The starting design was an 87-residue helical minibinder that laid its second and third helices against a helical surface of the target, a cytochrome P450 from Sphingomonadaceae. All structures and outcomes described here were computed, and none was measured in an experiment.

Target sequence: MTTLSAPIEHGAISVLGLILSSARRWREARDTGLAVQPHLFSELAFEGFDIMAPVLDSLMHLYEVVLRRPMRVGRGGGASQDEDLLLDLLTGTKQSRDSFGNTGAMGRTFETALLSTRIMLRKAFPIPAAY

Starting design: MIEDLLKSILKRFSKNNGKHGLLIDFIFNIFKDAFKGVAEKVKDLSEEEREKALKKFLKKYGKFFEEVVEEFSEEVEKEEEERRRRR

Predicted starting complex, target first:
């Protein structure tokens, strides 16, 4: 018999799913010239954590800098390779240096942004980031 | 006054900045953007009400970012200790 994971109450929203949805809204706002932060994270308005909108705005900007192109956005429930990579980097499953090589100062900045964003997400959503 | 609170928060972070300058830069950029948003929301309030709102914002997120800096430092020190033990 396979040991089933005990159901864990995550609410109606998974953290990774919320990040993915937010990245897609960020891309939409940037591409159409809309204000990014009000558009980006209306669902993340937990008391005390609306700071995550500018956090993810800055992270997504840096991600496209190291990609050297706009992030490819998936369709519906399917994640693109760029979206999967972003989630793997945020969880620590992959390392930025292994994915992009040495990108100099911007690469170091992105690595710092990834680690600090992971810490901020852990404090905002205290459920383990195991994915 | 609000600038003094911000400087105090940044001063507490800067003691370790030789190792964490990029983190402080990332946090400052985030904080600046969020501060602009709050300042815009309260721009039509009295000076006293604006100052109160901005102080509340700074106090709330100053503590949050202090904790982030501390945890970041612990992760970096853990990685450095692992490298030293492998030599």
């Amino acid at each position: 018999m396979t040991t089933l994971s005990a159901p864990i109450e995550h609410g109606a929203i998974s953290v990774l799913g919320l990040i993915l949805s937010s990245a897609r809204r960020w891309r939409e706002a940037r591409d159409t010239g809309l204000a990014v932060q009000p558009h980006l994270f209306s669902e993340l308005a937990f008391e005390g954590f609306d700071i995550m909108a500018p956090v993810l705005d800055s992270l997504m900007h840096l991600y496209e800098v190291v990609l050297r192109r706009p992030m490819r956005v998936g369709r519906g429930g399917g994640a693109s390779q760029d979206e999967d990579l972003l989630l793997d980097l945020l969880t620590g499953t992959k390392q930025s240096r292994d994915s992009f090589g040495n990108t100099g100062a911007m690469g170091r900045t992105f690595e710092t942004a990834l680690l600090s964003t992971r810490i901020m997400l852990r404090k905002a959503f205290p459920i383990p980031a195991a994915y | 006054m609000i600038e003094d609170l911000l400087k105090s928060i940044l001063k507490r972070f800067s003691k370790n900045n030789g190792k964490h300058g990029l983190l402080i830069d990332f946090i400052f950029n985030i904080f600046k953007d969020a501060f602009k948003g709050v300042a815009e929301k309260v721009k039509d309030l009295s000076e006293e009400e604006r100052e109160k709102a901005l102080k509340k914002f700074l106090k709330k997120y100053g503590k949050f970012f202090e904790e982030v800096v501390e945890e970041f430092s612990e992760e970096v020190e853990k990685e450095e200790e692992e490298r030293r033990r492998r030599r």

From the binder's second helix, Leu22 and Leu23 rested on the target's Thr112, Phe26 on its Ser58, Leu62, Ala113 and Ser116, and Ile30 on its Pro54 and Val55. From the third helix, Tyr61, Phe64, Phe65, Val68 and Phe72 covered a largely nonpolar strip that included the target's Ile51, Leu115, Ile119 and Met120. Alongside, the binder's Glu67 and Glu71 formed salt bridges with the target's Lys123, and Glu71 with its Arg122 as well. Each trial mutated the template, meaning the best design so far, and was compared with it.

The first trial, F72I, was predicted to bind far worse. The binder's Phe72 had spread its ring over the target's Thr112, Leu115, Ser116 and Ile119, whereas the isoleucine variant could not be placed with confidence. Isoleucine is also hydrophobic, but it is smaller and branches near the backbone, so it probably could not cover the same surface.

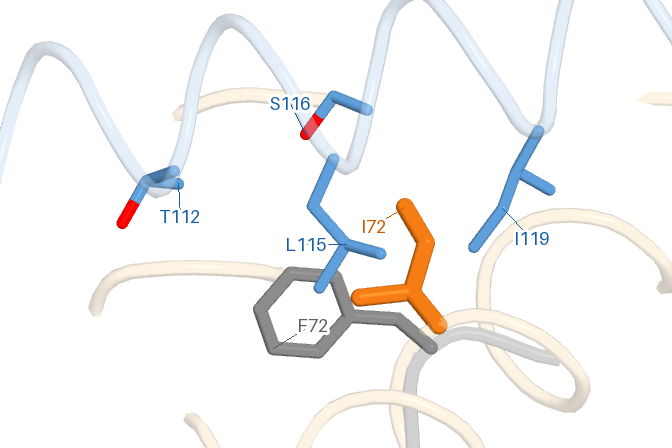
F72I beside the target's Thr112, Leu115, Ser116 and Ile119, with the old side chain in gray, the new one in orange and target residues in blue. These views use one predicted model apiece and draw its polar contacts as dashes; the text follows the consensus of the predictions, so the two can differ.

With K41A, the modelled interface deteriorated sharply. The binder's Lys41, on the second helix, had no consistent contact with the target, yet the variant had no reliable binding position. The contacts did not explain this result.

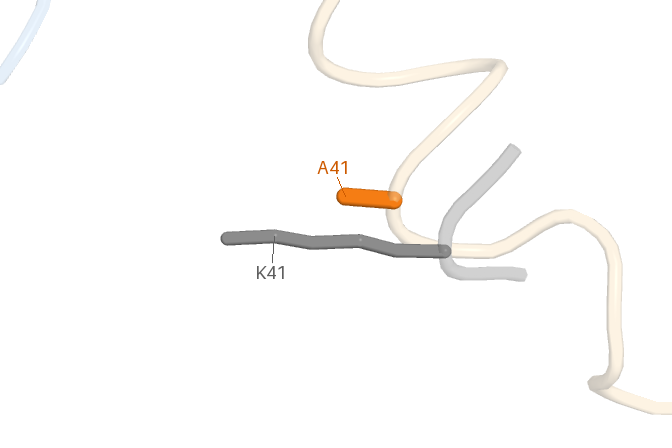
K41A, with the variant laid onto the template's pose and no target residue near enough to draw.

F26Y left predicted binding about the same. The tyrosine's hydroxyl allowed a hydrogen bond to the target's Ser58, and the ring still met Ser58 and Ala113 but left Leu62 and Ser116. The polar gain may have offset the lost packing, and the template stayed as it was.

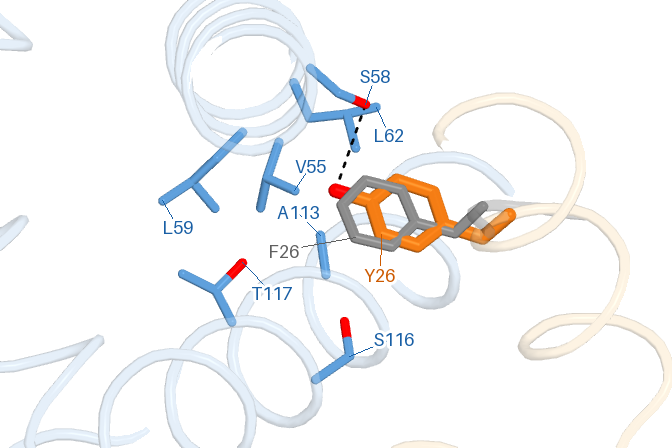
F26Y among the target's Val55, Ser58, Leu62, Ala113 and Ser116.

The combination F26Y/K41A/E67D was predicted to bind worse. The binder's Tyr26 bonded to the target's Ser58 again, this time retaining the phenylalanine's packing, while Ala41 made no lasting contact. The shorter Asp67 touched the target's Lys123 but lost the salt bridge. K41A was a suspect, given its result alone, although the blame could not be divided here.

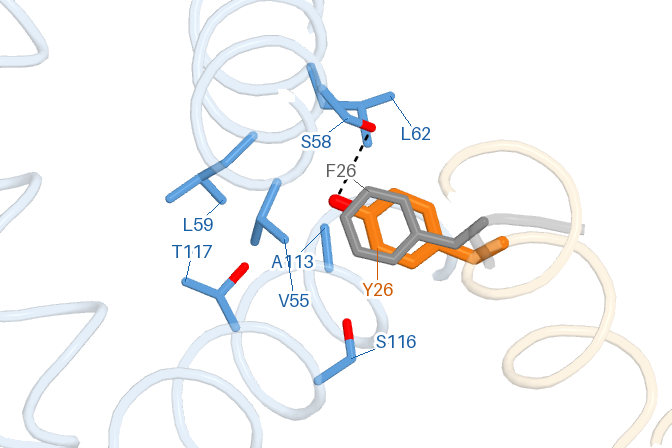
F26Y near the target's Ser58, Leu62, Ala113 and Ser116.

E75M caused a large deterioration in the modelled interface. The binder's Glu75, on the third helix, had only grazed the target's Leu115 and Arg122, and the methionine variant found no dependable pose. An acid may have suited the positive charge nearby, but such faint contacts hardly accounted for so large a loss.

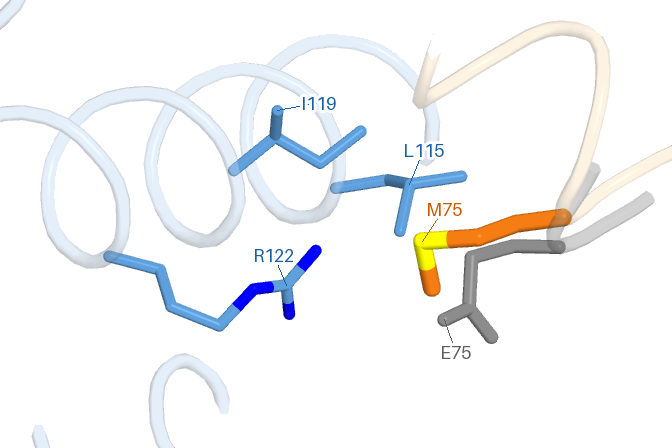
E75M near the target's Leu115, Ile119 and Arg122.

A34R/K60A/E71D was predicted to bind much worse. The binder's Arg34 kept the alanine's contact with the target's Pro54 and added a salt bridge to its Asp50, while Ala60 gave up a glancing contact with its Gly48. Shortening the binder's Glu71 to aspartate preserved the bridge to the target's Lys123 but broke the one to Arg122. A new ion pair was thus no guarantee of a better design.

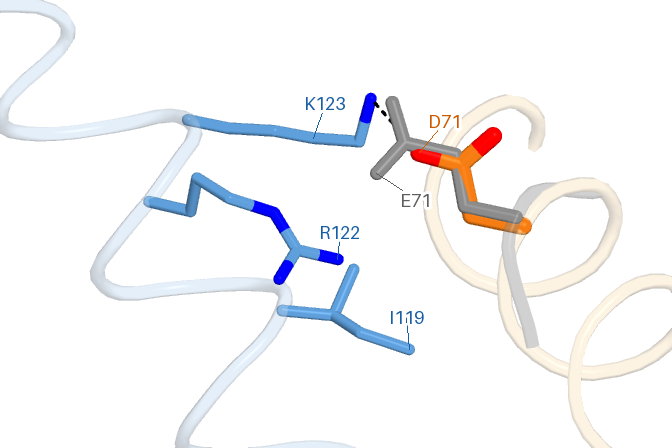
E71D beside the target's Ile119, Arg122 and Lys123.

The modelled interface also deteriorated severely with F64S/E71D/F72L, which yielded no trustworthy pose. The binder's Phe64 had lain against the target's Ile51, Met120 and Lys123, a surface that a small polar serine would be unlikely to cover. With Glu71 and Phe72 shrinking too, the third helix probably lost support at several places.

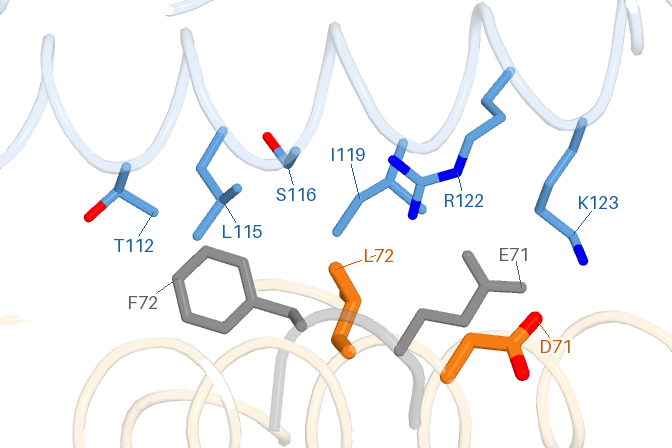
F72L and E71D, laid onto the template's pose, by the target's Thr112, Leu115, Ser116, Ile119, Arg122 and Lys123.

F72L alone was predicted to bind far worse, again without a credible placement, so this mutation could have sufficed for the preceding loss. Leucine branches farther from the backbone than isoleucine, yet did no better on the patch around the target's Leu115 and Ile119. The missing ring therefore seemed more important than the branching.

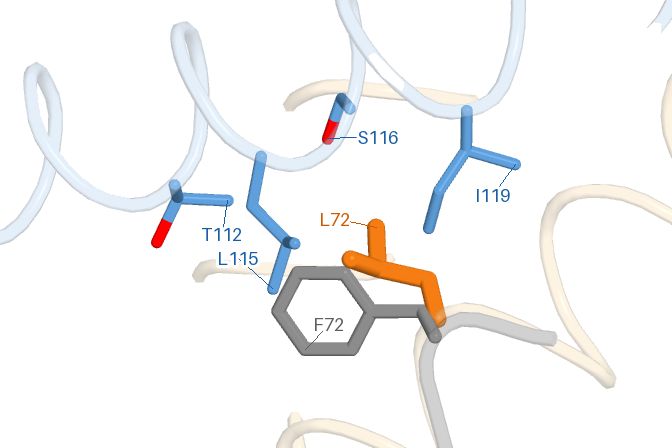
F72L against the target's Thr112, Leu115, Ser116 and Ile119.

With F26Y/G37N/E79R, the modelled interface improved. The binder's Tyr26 hydrogen-bonded to the target's Ser58. Where the binder's Gly37 had made no steady contact, asparagine hydrogen-bonded to the target's Gln37 and leaned on its Phe41. The binder's Arg79 reached the target's Leu115, which glutamate had not, though it came near the like-charged Arg118. Elsewhere, the binder's Ile27 gained the target's Ser116 and Met120, while Leu22 drew away.

Since F26Y alone had been neutral, the gain probably needed at least one of its companions, but neither was tested separately. All three mutations were carried forward in the new template.

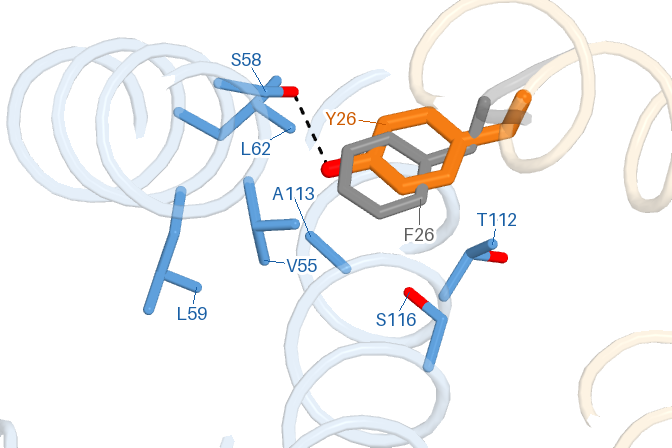
F26Y among the target's Ser58, Leu62, Thr112, Ala113 and Ser116.

On this template, E67D made no appreciable difference to predicted binding and was not kept. The binder's aspartate still lay against the target's Lys123 but no longer formed a salt bridge. That pair seemed dispensable, perhaps because the binder's Glu71 could also pair with the lysine.

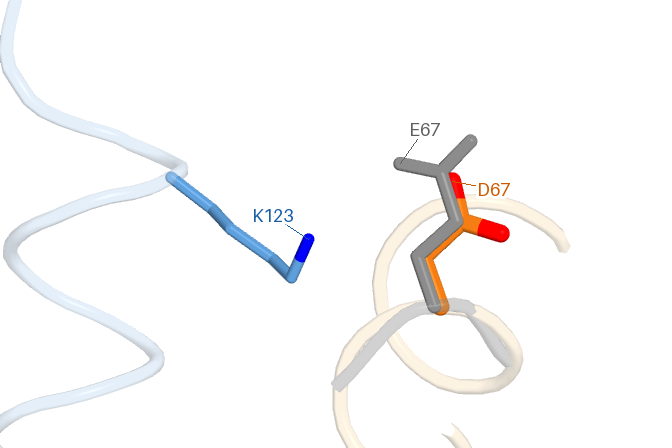
E67D next to the target's Lys123.

I30V/D33L/A34F was predicted to bind worse. On the binder's second helix, Val30 kept the target's Pro54 and Val55 but fell short of Met120, and Leu33 could not make the aspartate's hydrogen bond to the target's Gln37. The binder's Phe34 reached well beyond the alanine, onto the target's Phe41, Asp50, Ile51 and Pro54, while Tyr26 exchanged its bond to Ser58 for one to the backbone of Val55. The added bulk may have shifted the helix without repaying what was lost.

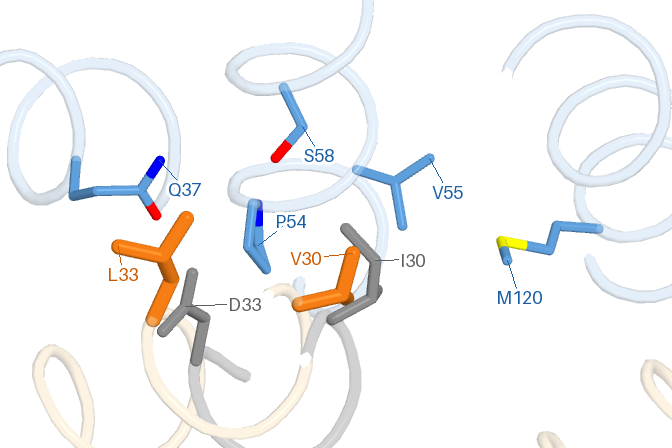
I30V and D33L near the target's Gln37, Pro54, Val55, Ser58 and Met120.

When F72I was tried on this template, the modelled interface deteriorated. This time a pose showed what was missing: the binder's Ile72 touched only the target's Ile119, leaving Thr112, Leu115 and Ser116. The binder's neighbouring Val68 also lost Ile119, suggesting that the ring helped seat this stretch of helix.

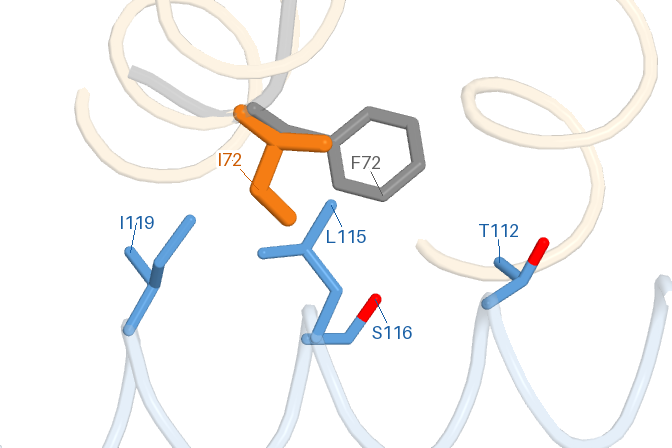
F72I facing the target's Thr112, Leu115, Ser116 and Ile119.

I30E/E71A/F72L was predicted to bind far worse and could not be positioned reliably. It put a charge where the binder's Ile30 had met the target's nonpolar Pro54, Val55 and Met120, removed the acid that paired with the target's Arg122 and Lys123, and took away the Phe72 ring. Each was a plausible cost, but their shares were unknown.

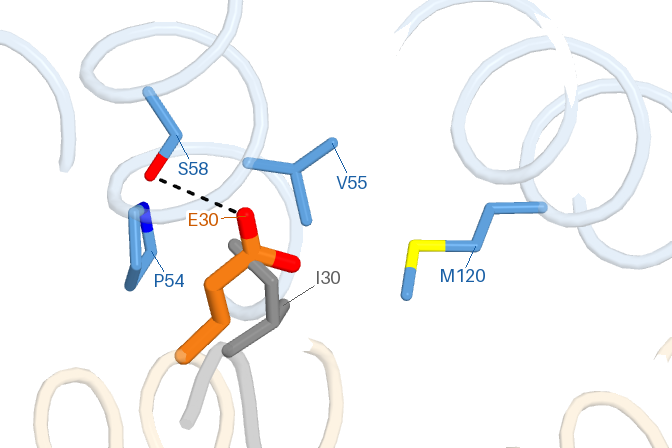
I30E beside the target's Pro54, Val55, Ser58 and Met120.

A34P made the modelled interface deteriorate. The binder's Ala34 had brushed the target's Ile51 and Pro54, and proline pressed more closely on Pro54. However, the binder's Tyr26 lost the target's Thr112, Ile27 lost Ser116, and Ile30 moved from Pro54 to Ser58. Proline cannot donate a helical backbone hydrogen bond, so a distorted second helix was a reasonable explanation.

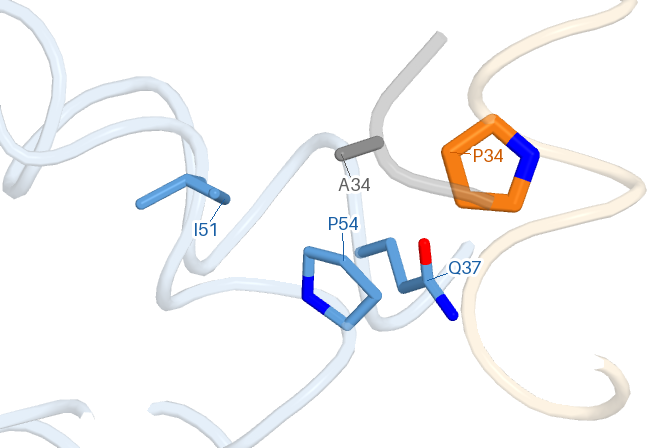
A34P near the target's Gln37, Ile51 and Pro54.

L23A was predicted to bind better and was carried into the template. The binder's Leu23 had rested on the target's Thr112, which alanine only skimmed, and the binder's Ile27 and Ile30 both left the target's Met120. These losses did not explain the gain. Possibly the smaller, helix-favoring side chain let the binder settle more comfortably.

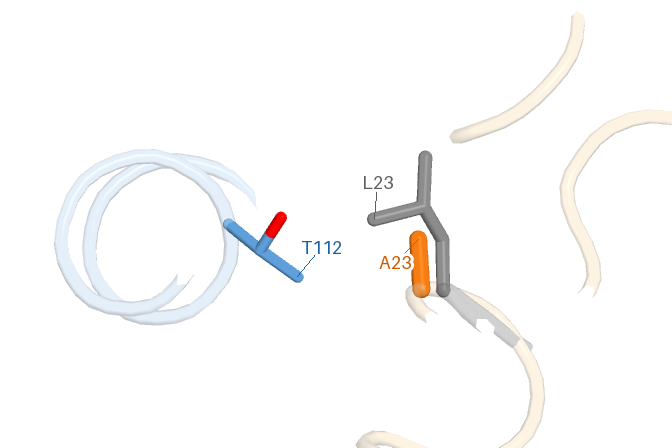
L23A beside the target's Thr112.

With D33Q/E71D/F72I, the modelled interface deteriorated. The binder's Gln33 preserved the hydrogen bond to the target's Gln37, while Asp71 paired with the target's Lys123 in place of Arg122. The binder's Ile72 held the target's Ser116 and Ile119 but missed Thr112 and Leu115, echoing the earlier loss of coverage.

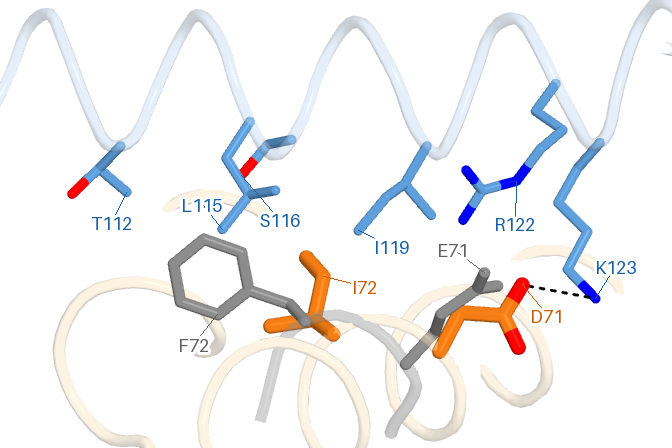
F72I and E71D by the target's Thr112, Leu115, Ser116, Ile119, Arg122 and Lys123.

I27T/F72I/R83E was predicted to bind much worse. The binder's Thr27 replaced packing on the target's Ser116 with a hydrogen bond and touched its Met120, while Ile72 again reached only Ser116 and Ile119. Binder position 83 had no stable contact as either arginine or glutamate. The new hydrogen bond evidently did not rescue the combination.

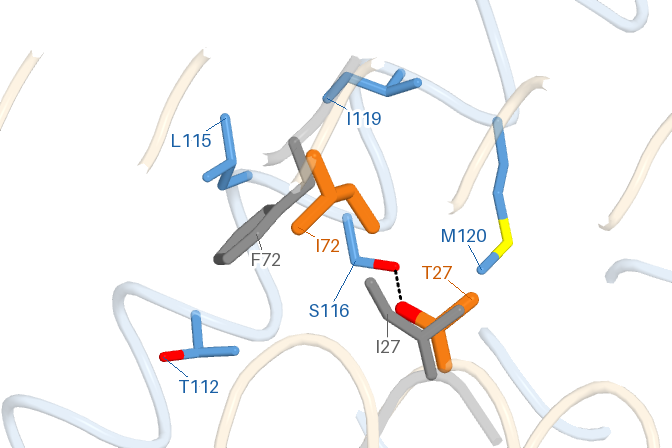
F72I and I27T near the target's Thr112, Leu115, Ser116, Ile119 and Met120.

F72I by itself on this template was predicted to bind worse. The binder's Ile72 once more missed the target's Thr112 and Leu115, and Val68 lost Ile119. Renewed contacts from the binder's Ile27 and Ile30 to the target's Met120 did not compensate. The loss was smaller than in the preceding trial, suggesting that I27T, R83E or both had added a cost.

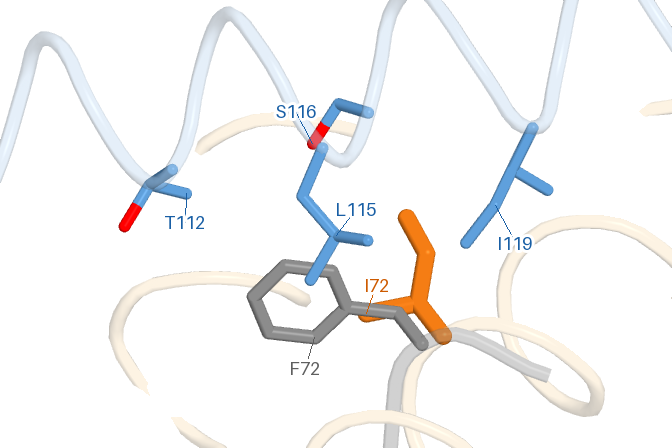
F72I alongside the target's Thr112, Leu115, Ser116 and Ile119.

The best design overall therefore carried L23A/F26Y/G37N/E79R. It was predicted to bind better than the starting design, and its interface was modelled with confidence.

Final design: MIEDLLKSILKRFSKNNGKHGLAIDYIFNIFKDAFKNVAEKVKDLSEEEREKALKKFLKKYGKFFEEVVEEFSEEVEKREEERRRRR

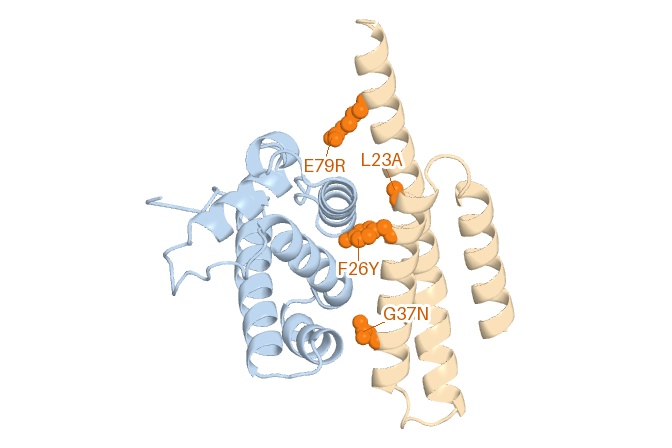
The whole final complex, with the target in pale blue, the binder in pale orange and side chains that differ from the start as orange spheres.

The predictions most clearly favored phenylalanine at binder position 72, spanning the target's Thr112, Leu115, Ser116 and Ile119. The binder's Phe64, Phe65 and Val68 continued that hydrophobic face over the target's Met120, and Ile30 covered Pro54 and Val55, though none was tested alone. At binder position 26, either phenylalanine or tyrosine suited the site by the target's Ser58, and at 23 alanine was preferred to leucine.

Around this core, the favored design offered Asp33 and Asn37 as hydrogen-bonding partners for the target's Gln37, and Glu71 for its Arg122, although that evidence came from combined mutations. The binder's Arg79 was at least tolerated, and position 67 accepted either acid. The predictions argued against smaller aliphatic residues at binder position 72, proline at 34, alanine at 41 and methionine at 75, the last two even though the original side chains made little or no contact with the target in the starting design.